# Fitting a helical minibinder to a lipocalin-like sheet

How does a helix grip a protein surface where small nonpolar patches lie among acidic side chains? Covering the nonpolar parts releases water, but burying a carboxylate is costly unless it finds a partner. That is the problem posed by our target, a lipocalin-like domain-containing protein from Alistipes.

Here is the target: MKKLLFLLLAAATVTACDNDDENFNPDSGSYTCTLKVTDTAGDVTNQTSGVICNLTEQPDKSVALTMKNVKFTDNPREPVKTIVFPKLSRHNDDGSTIFESTGAIIPEIDDAPYEDYVISNFACEVTDNAEKFHLVFTCTNPTYHLNHTAEFNGTLIK

And here is the starting binder, 85 residues long: QELSERELDRLIRIVEIIMRRRRRGRQSEQDEKDLEIIFQQLQNFNPEQAIALLAAFIANKNDIDLFQLLMLLRRRRRRARRRRQ

Predicted starting complex, target first:
């Protein structure tokens, strides 16, 4: 029989926020980011800067994430591109703003769906009073047998 | 079985503290032990995805896995809060 361990029993401060339905977040923002790409072994295969990430509220209250100047590899045949993840939901969570997708993310490139990029493990957070941006996802392209994790770290463009 | 909101709060705080220490370059052996205990607890009660992310972090020390774990735990906490209402 395995016993549960309460490592933080003495330090438990349970001030849970019940307000999951916050109806107002005034910030849409643009962030200048570095993009770090790692392979399945965890080795960094590419790192670039000058990537611009935008969060824009849509008329239906979803959020579109736009990533400009994206190149995942050092392959000269890969174009520099703008990728959009549409229809994210915004959630406030203990001073962070979290962005999530309720279903499969279908990226858009050149205003059209691009289903060759299969997106999984999506995580996106804005912290530090909207000053810091952190985005991670796994991208698989079956055509190129590509499987990598992209990490964007950014700072608000003022 | 599902973890309660209170249990999720505690796990989230532990992961947040460890992430802050790692960003400051102040990681410790106690943080590793704390994560191993959380791993054992998750194996008894939680969905496979959280276990896989934590196992990957323990093995490889990739902060991306810990960040993804944190986001998953926060999502579960929001679901638990909605069920309470």

Nothing here is measured in a lab; every structure and every effect is a computed prediction.

At the start, the binder lays its fourth helix across the target's strands. Each round edits the running best and is compared with it, and the edits carry forward only if predicted binding is stronger.

## The middle of the sheet

We begin with phenylalanine 67 to threonine and arginine 77 to lysine, both on helix 4. Phe67 lies against the target's Ala123, Glu125, His134 and Val136, while Arg77 forms salt bridges with its Asp93 and Asp94. Predicted binding is much weaker, and the binder can no longer be placed with confidence. Threonine probably covers too little of the ring's footprint, though the lysine may share the blame.

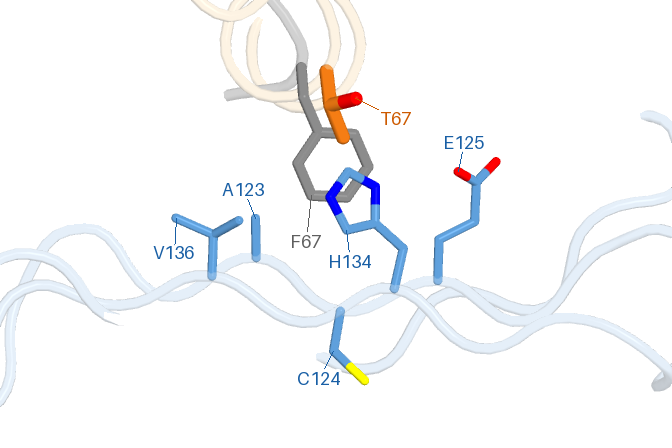
Phenylalanine 67 to threonine, overlaid on the earlier pose, with the old side chain gray, the new one orange, and target residues including Ala123, His134 and Val136 blue. Here and below, any dashes link polar atoms that lie close in one sampled model; the discussion ignores those that don't recur across predictions.

Round two pairs asparagine 44 to aspartate with methionine 71 to glutamine. Asn44, on helix 2, has no lasting target contact; Met71, on helix 4, rests on the target's Ile98, Ala123 and Glu125. This variant is expected to be a much weaker binder, with no reliable pose. Glutamine has roughly methionine's reach, but its amide may be costly to bury against isoleucine and alanine.

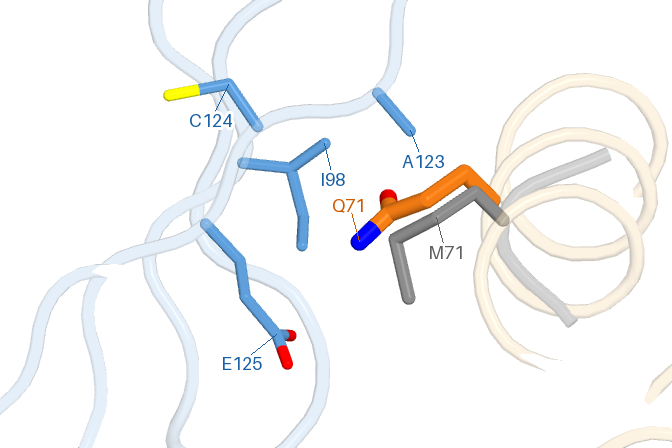
Methionine 71 to glutamine beside the target's Ile98, Ala123, Cys124 and Glu125.

Next come methionine 71 to valine, over that same patch, and arginine 77 to glutamine, at the salt bridges to the target's Asp93 and Asp94. Predicted binding is far weaker, and the placement becomes uncertain. Valine is nonpolar but short, and glutamine is uncharged, so lost reach, lost attraction or both could be responsible.

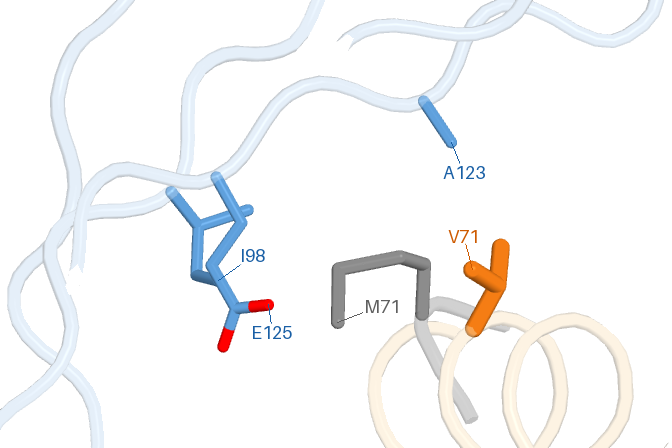
Methionine 71 to valine, overlaid on the earlier pose, with the target's Ile98, Ala123 and Glu125.

## Beside the target's Glu151 and Glu100

Round four changes proline 47 to aspartate, in a loop without steady target contact, and isoleucine 64 to threonine. Ile64, early in helix 4, touches the target's Val136, Thr149 and Glu151. Predicted binding is much stronger, and this becomes the running best.

Thr64 stays against Val136 and Glu151, leaves Thr149, and hydrogen-bonds to Glu151. A smaller, less greasy side chain may sit more easily beside that carboxylate. Asp47 finds no partner, but it could affect the binder's loop, so the credit cannot be divided.

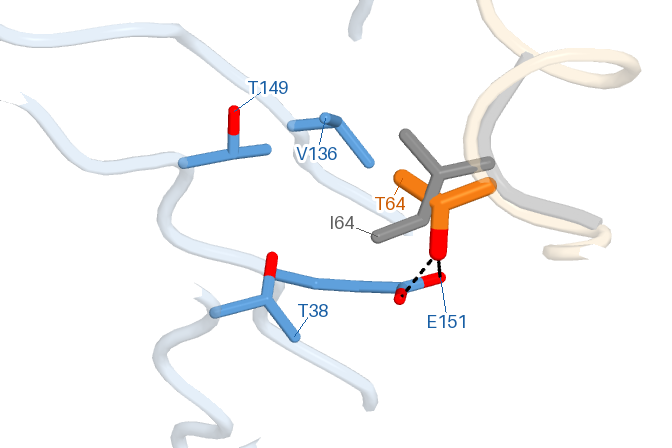
Isoleucine 64 to threonine among the target's Thr38, Val136, Thr149 and Glu151.

Now take leucine 3 to isoleucine, in a loop off the interface, with arginine 75 to serine. Arg75, on helix 4, leans on the target's Glu100 and hydrogen-bonds to the backbone of its Ser101. The result is expected to be a stronger binder, and both edits stay. Ser75 hydrogen-bonds to Glu100, while Ile3 remains unengaged. Perhaps a short hydroxyl side chain costs less to hold still than a flexible arginine, although the serine is not tested alone.

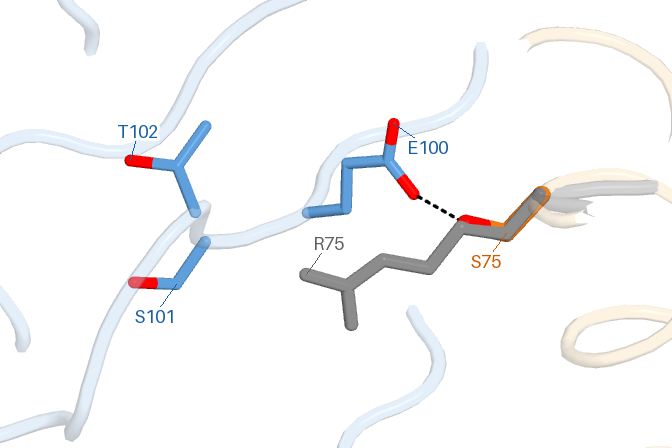
Arginine 75 to serine near the target's Glu100, Ser101 and Thr102.

## The supporting helices and the target's Asn121

Round six brings arginine 22 to valine on helix 1 and phenylalanine 45 to histidine on helix 2. Neither old residue touches the target consistently. Predicted binding turns out much weaker.

The new residues make no steady contact either, yet the binder shifts. Its Arg10 picks up the target's Asn121 as its Gln49 lets go, its Arg78 loses the salt bridge to target Asp93, and its Glu16 moves away from the like charge of target Asp94. Altered packing within the binder could be the cause, but the contacts don't establish that.

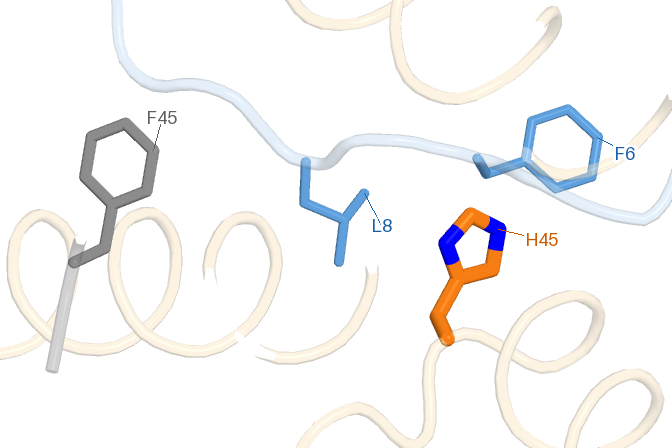
Phenylalanine 45 to histidine, with the old binder overlaid on the new pose and the target's Phe6 and Leu8 drawn.

Then we have glutamine 68 to serine and arginine 74 to asparagine, both on helix 4. Gln68 hydrogen-bonds to the backbone of the target's Asn121 and touches its Val136. Arg74 lies along the target's Asp93 and Ile98, hydrogen-bonds to Ser96 and pairs with Glu125. We get far weaker predicted binding and no dependable pose. Both replacements probably fall short of the old partners, and asparagine also lacks the charge.

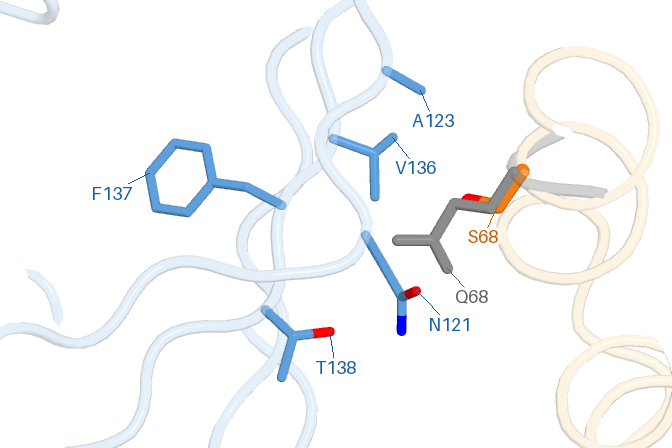
Glutamine 68 to serine, overlaid on the earlier pose, near the target's Asn121, Val136 and Thr138.

## Around the target's Ile98

Round eight combines methionine 71 to leucine with arginine 74 to methionine. In the running best, Met71 covers the target's Ile98, Ala123, Cys124 and Glu125, sharing Ile98 and Glu125 with Arg74. The variant is expected to be a much weaker binder, and its position is unresolved. Nonpolar character alone seems insufficient: leucine branches where methionine is slender, and methionine cannot supply arginine's salt bridge.

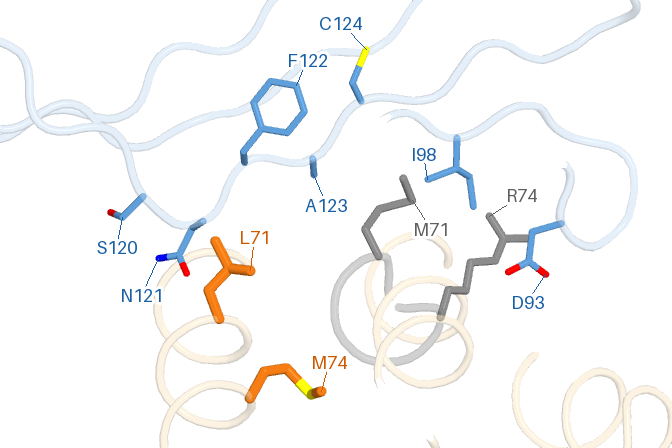
Methionine 71 to leucine and arginine 74 to methionine, overlaid on the earlier pose, by the target's Asp93, Ile98 and Ala123.

What about glutamine 68 to glutamate with methionine 71 to tryptophan? The old residues meet the target's Asn121 backbone and its Ile98 patch, respectively. Predicted binding is much weaker, with no trustworthy arrangement to inspect. Glutamate cannot donate a hydrogen bond as the amide can, and it brings negative charge to an acidic surface. Tryptophan may simply be too bulky.

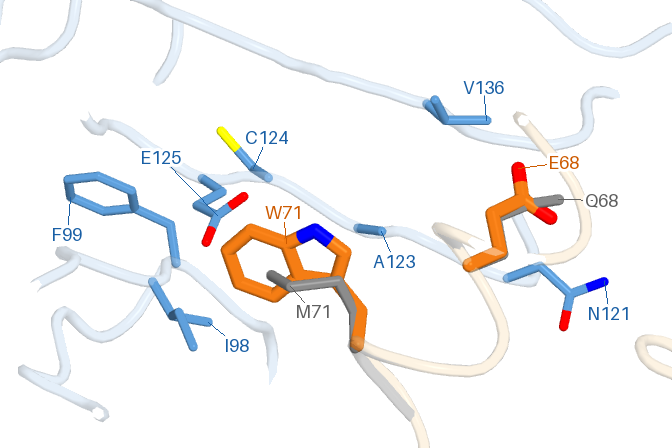
Glutamine 68 to glutamate and methionine 71 to tryptophan, overlaid on the earlier pose, by the target's Ile98, Asn121 and Val136.

In round ten, the edits are methionine 71 to phenylalanine and arginine 74 to serine, again where both old residues meet the target's Ile98 and Glu125. A much weaker binder is expected.

Phe71 touches the target's Ile98, Glu100, Phe122, Ala123 and Cys124, but Ser74 holds nothing steadily. The binder's Leu53 and Asn60 settle against target Asn121 and Gly42, while its Arg77 loses the salt bridges to Asp93 and Asp94. The added packing apparently cannot repay the lost charge pairing.

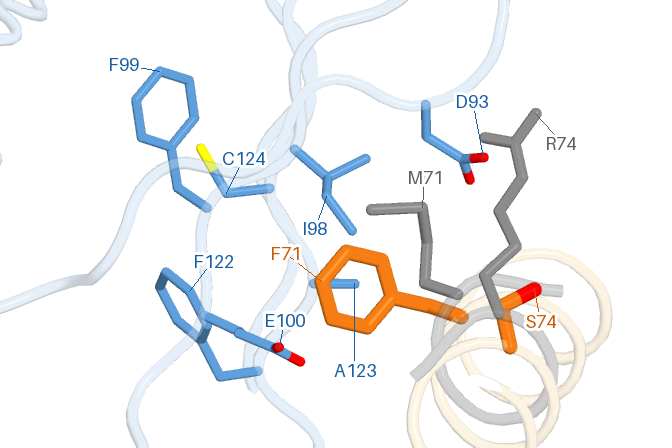
Methionine 71 to phenylalanine and arginine 74 to serine, with the target's Asp93, Ile98, Glu100 and Phe122.

## Over the target's His134 and Val136

Round eleven makes phenylalanine 67 to methionine and arginine 78 to tryptophan. Phe67 spans the target's Ala123, Glu125, His134 and Val136; Arg78, farther along helix 4, touches its His91 and pairs with Asp93 and Glu100. Here predicted binding is far weaker.

Met67 keeps only Glu125 and His134, and Trp78 only His91. The binder's Arg79 and Arg81 form new salt bridges to target Glu100 and Asp93, but these seem unable to make up for what is lost.

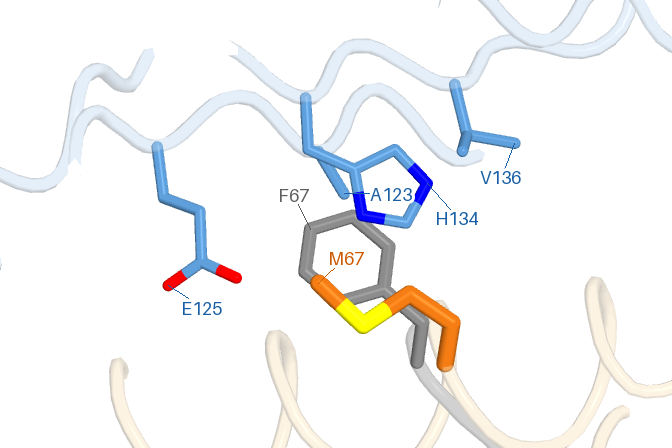
Phenylalanine 67 to methionine against the target's Ala123, Glu125, His134 and Val136.

Phenylalanine 67 to methionine returns over the same patch, now with glutamine 49 to asparagine. Gln49, on helix 3, hydrogen-bonds to the target's Asn121. Predicted binding is much weaker, and no clear pose emerges. The repeat suggests that the flat ring matters, though the shorter amide may also fail to reach Asn121.

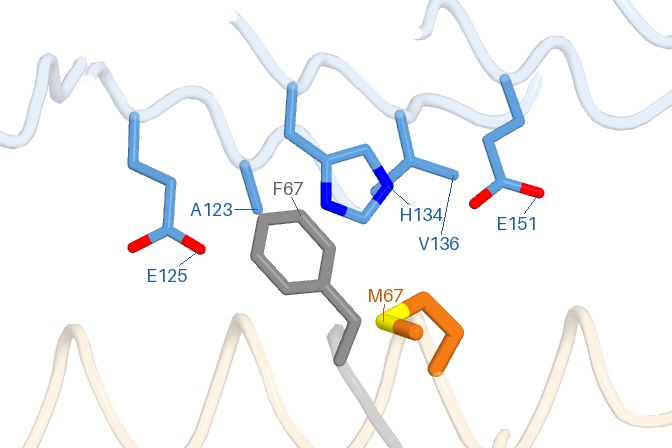
Phenylalanine 67 to methionine with the target's Ala123, His134, Val136 and Glu151.

## From the target's Gly42 loop across the sheet

Round thirteen joins asparagine 60 to tyrosine with arginine 74 to alanine. Asn60, on helix 3, only grazes the target's Thr40, Ala41 and Gly42; Arg74 engages its Asp93, Ser96, Ile98 and Glu125. This design is expected to be a far weaker binder and cannot be placed reliably. Losing arginine's polar contacts is a plausible cause, but tyrosine could also crowd the loop.

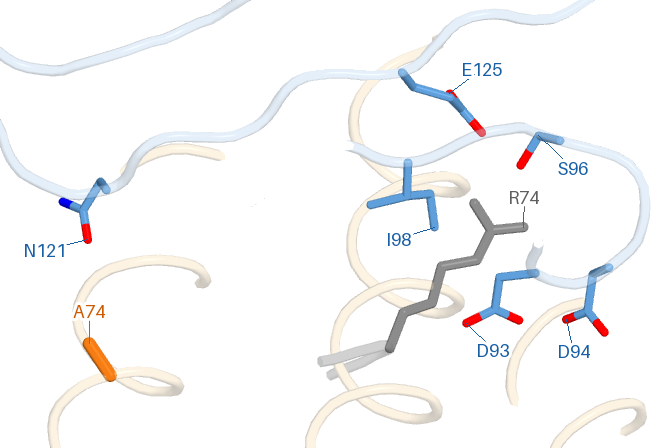
Arginine 74 to alanine, overlaid on the earlier pose, near the target's Asp93, Ser96, Ile98 and Glu125.

Next are phenylalanine 67 to aspartate and methionine 71 to lysine. The old residues sit a helical turn apart, both against the target's Ala123 and Glu125. Predicted binding comes out much weaker, leaving the pose in doubt. Charged groups are expensive to strip of water, and the nonpolar parts of this patch probably offer little in return.

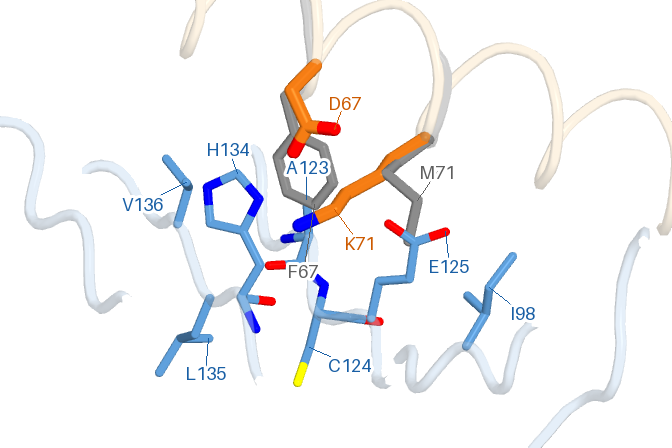
Phenylalanine 67 to aspartate and methionine 71 to lysine, overlaid on the earlier pose, over the target's Ile98, Glu125 and Val136.

Round fifteen changes asparagine 60 to serine and threonine 64 to alanine. Asn60 brushes the target's Gly42 loop, while Thr64 touches its Val136 and Glu151 and hydrogen-bonds to the latter. Predicted binding is stronger, so both edits enter the running best.

Ser60 still only skims the loop, and Ala64 keeps the packing without the hydrogen bond. The binder's Leu53 and Gln68 now press against target Asn121, Gln68 gains a hydrogen bond to target Thr138, and the binder's Glu16 no longer sits near target Asp94. The smaller side chains may together let the helices settle better, which suggests that size matters more than a hydroxyl at position 64.

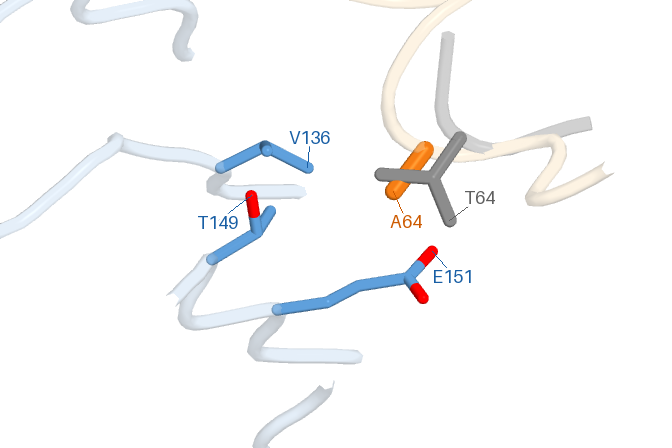
Threonine 64 to alanine beside the target's Val136, Thr149 and Glu151.

## From the target's Asp93 to Thr138

Now consider arginine 74 to glutamate and arginine 81 to glutamate. Arg74 has added a salt bridge and a backbone hydrogen bond with the target's Asp93 to its earlier contacts, and Arg81, late in helix 4, pairs with target Asp94. Predicted binding is far weaker, without a credible pose. Reversing these charges likely turns attraction into repulsion.

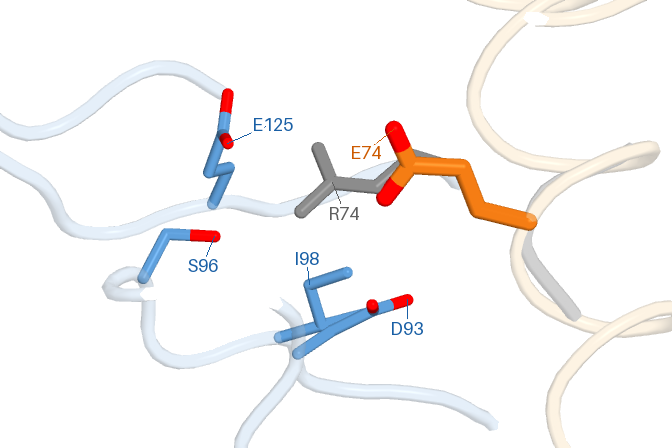
Arginine 74 to glutamate, overlaid on the earlier pose, among the target's Asp93, Ser96, Ile98 and Glu125.

Round seventeen couples serine 28 to glycine, in a loop with no regular target contact, with methionine 71 to glutamine, over the target's Ile98, Ala123 and Glu125. We expect a much weaker binder, and its placement is unsettled. Glutamine has now fared badly alongside two different edits off the interface, which points toward a poor fit for its amide.

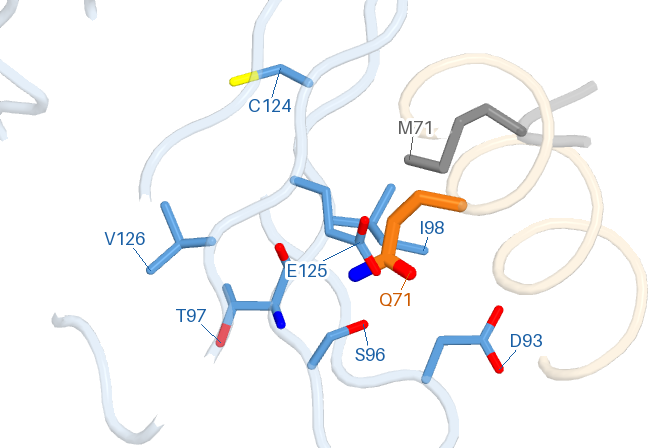
Methionine 71 to glutamine, overlaid on the earlier pose, near the target's Ile98, Cys124 and Glu125.

Round eighteen brings asparagine 62 to threonine and glutamine 68 to asparagine. Asn62, in a loop, lightly contacts the target's Thr38, Thr149 and Glu151; Gln68 hydrogen-bonds to its Asn121 backbone and Thr138. Predicted binding is much weaker, and the complex has no well-defined pose. An amide held one carbon shorter may miss those partners, though the loop edit could contribute.

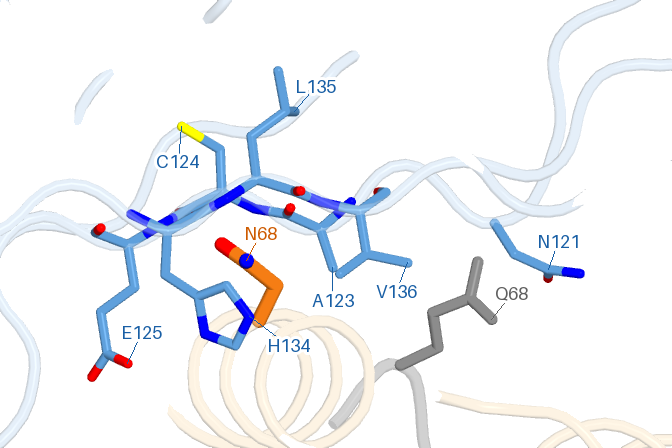
Glutamine 68 to asparagine, overlaid on the earlier pose, near the target's Asn121, Ala123 and Val136.

## The interface as a whole

The overall best comes from round fifteen and also carries the edits of rounds four and five. Its interface is confidently modelled, and it is expected to be a much stronger binder than the start.

Its sequence is: QEISERELDRLIRIVEIIMRRRRRGRQSEQDEKDLEIIFQQLQNFNDEQAIALLAAFIASKNDADLFQLLMLLRSRRRRARRRRQ

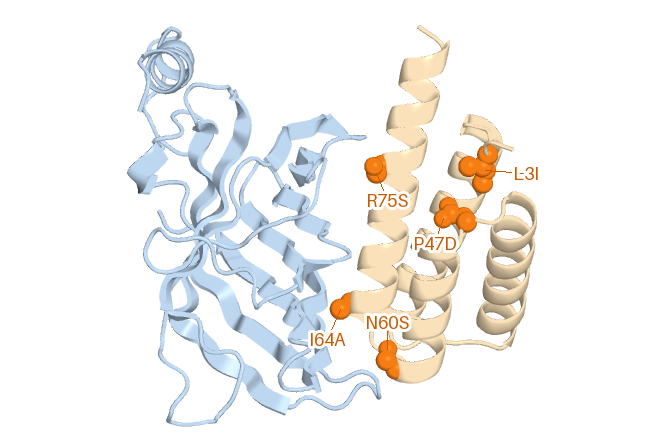
The final complex, with the target pale blue, the binder pale orange, and side chains that differ from the start as orange spheres.

So what does this target want? Edits always come in pairs here, so the lessons for single positions are inferences. At the centre, the predictions favor a flat aromatic ring at binder position 67, over the target's His134 and Val136, and a slender, nonpolar methionine at 71, over its Ile98 and Ala123.

Around that core, they favor full-length glutamines at 49 and 68 reaching the target's Asn121, with binder Leu53 alongside, and arginines at 74, 77, 78 and 81 facing the target's Asp93, Asp94, Glu100 and Glu125. Small residues suit the margins: serine at 60 and 75, and alanine at 64.

The predictions argue against polar, branched or bulky substitutes for the binder's Met71, removing the ring at 67, shortening those glutamines, and giving up the positive charge at 74, 77 or 78. They also call for care in the supporting helices, where residues with no steady target contact can still move the whole binder.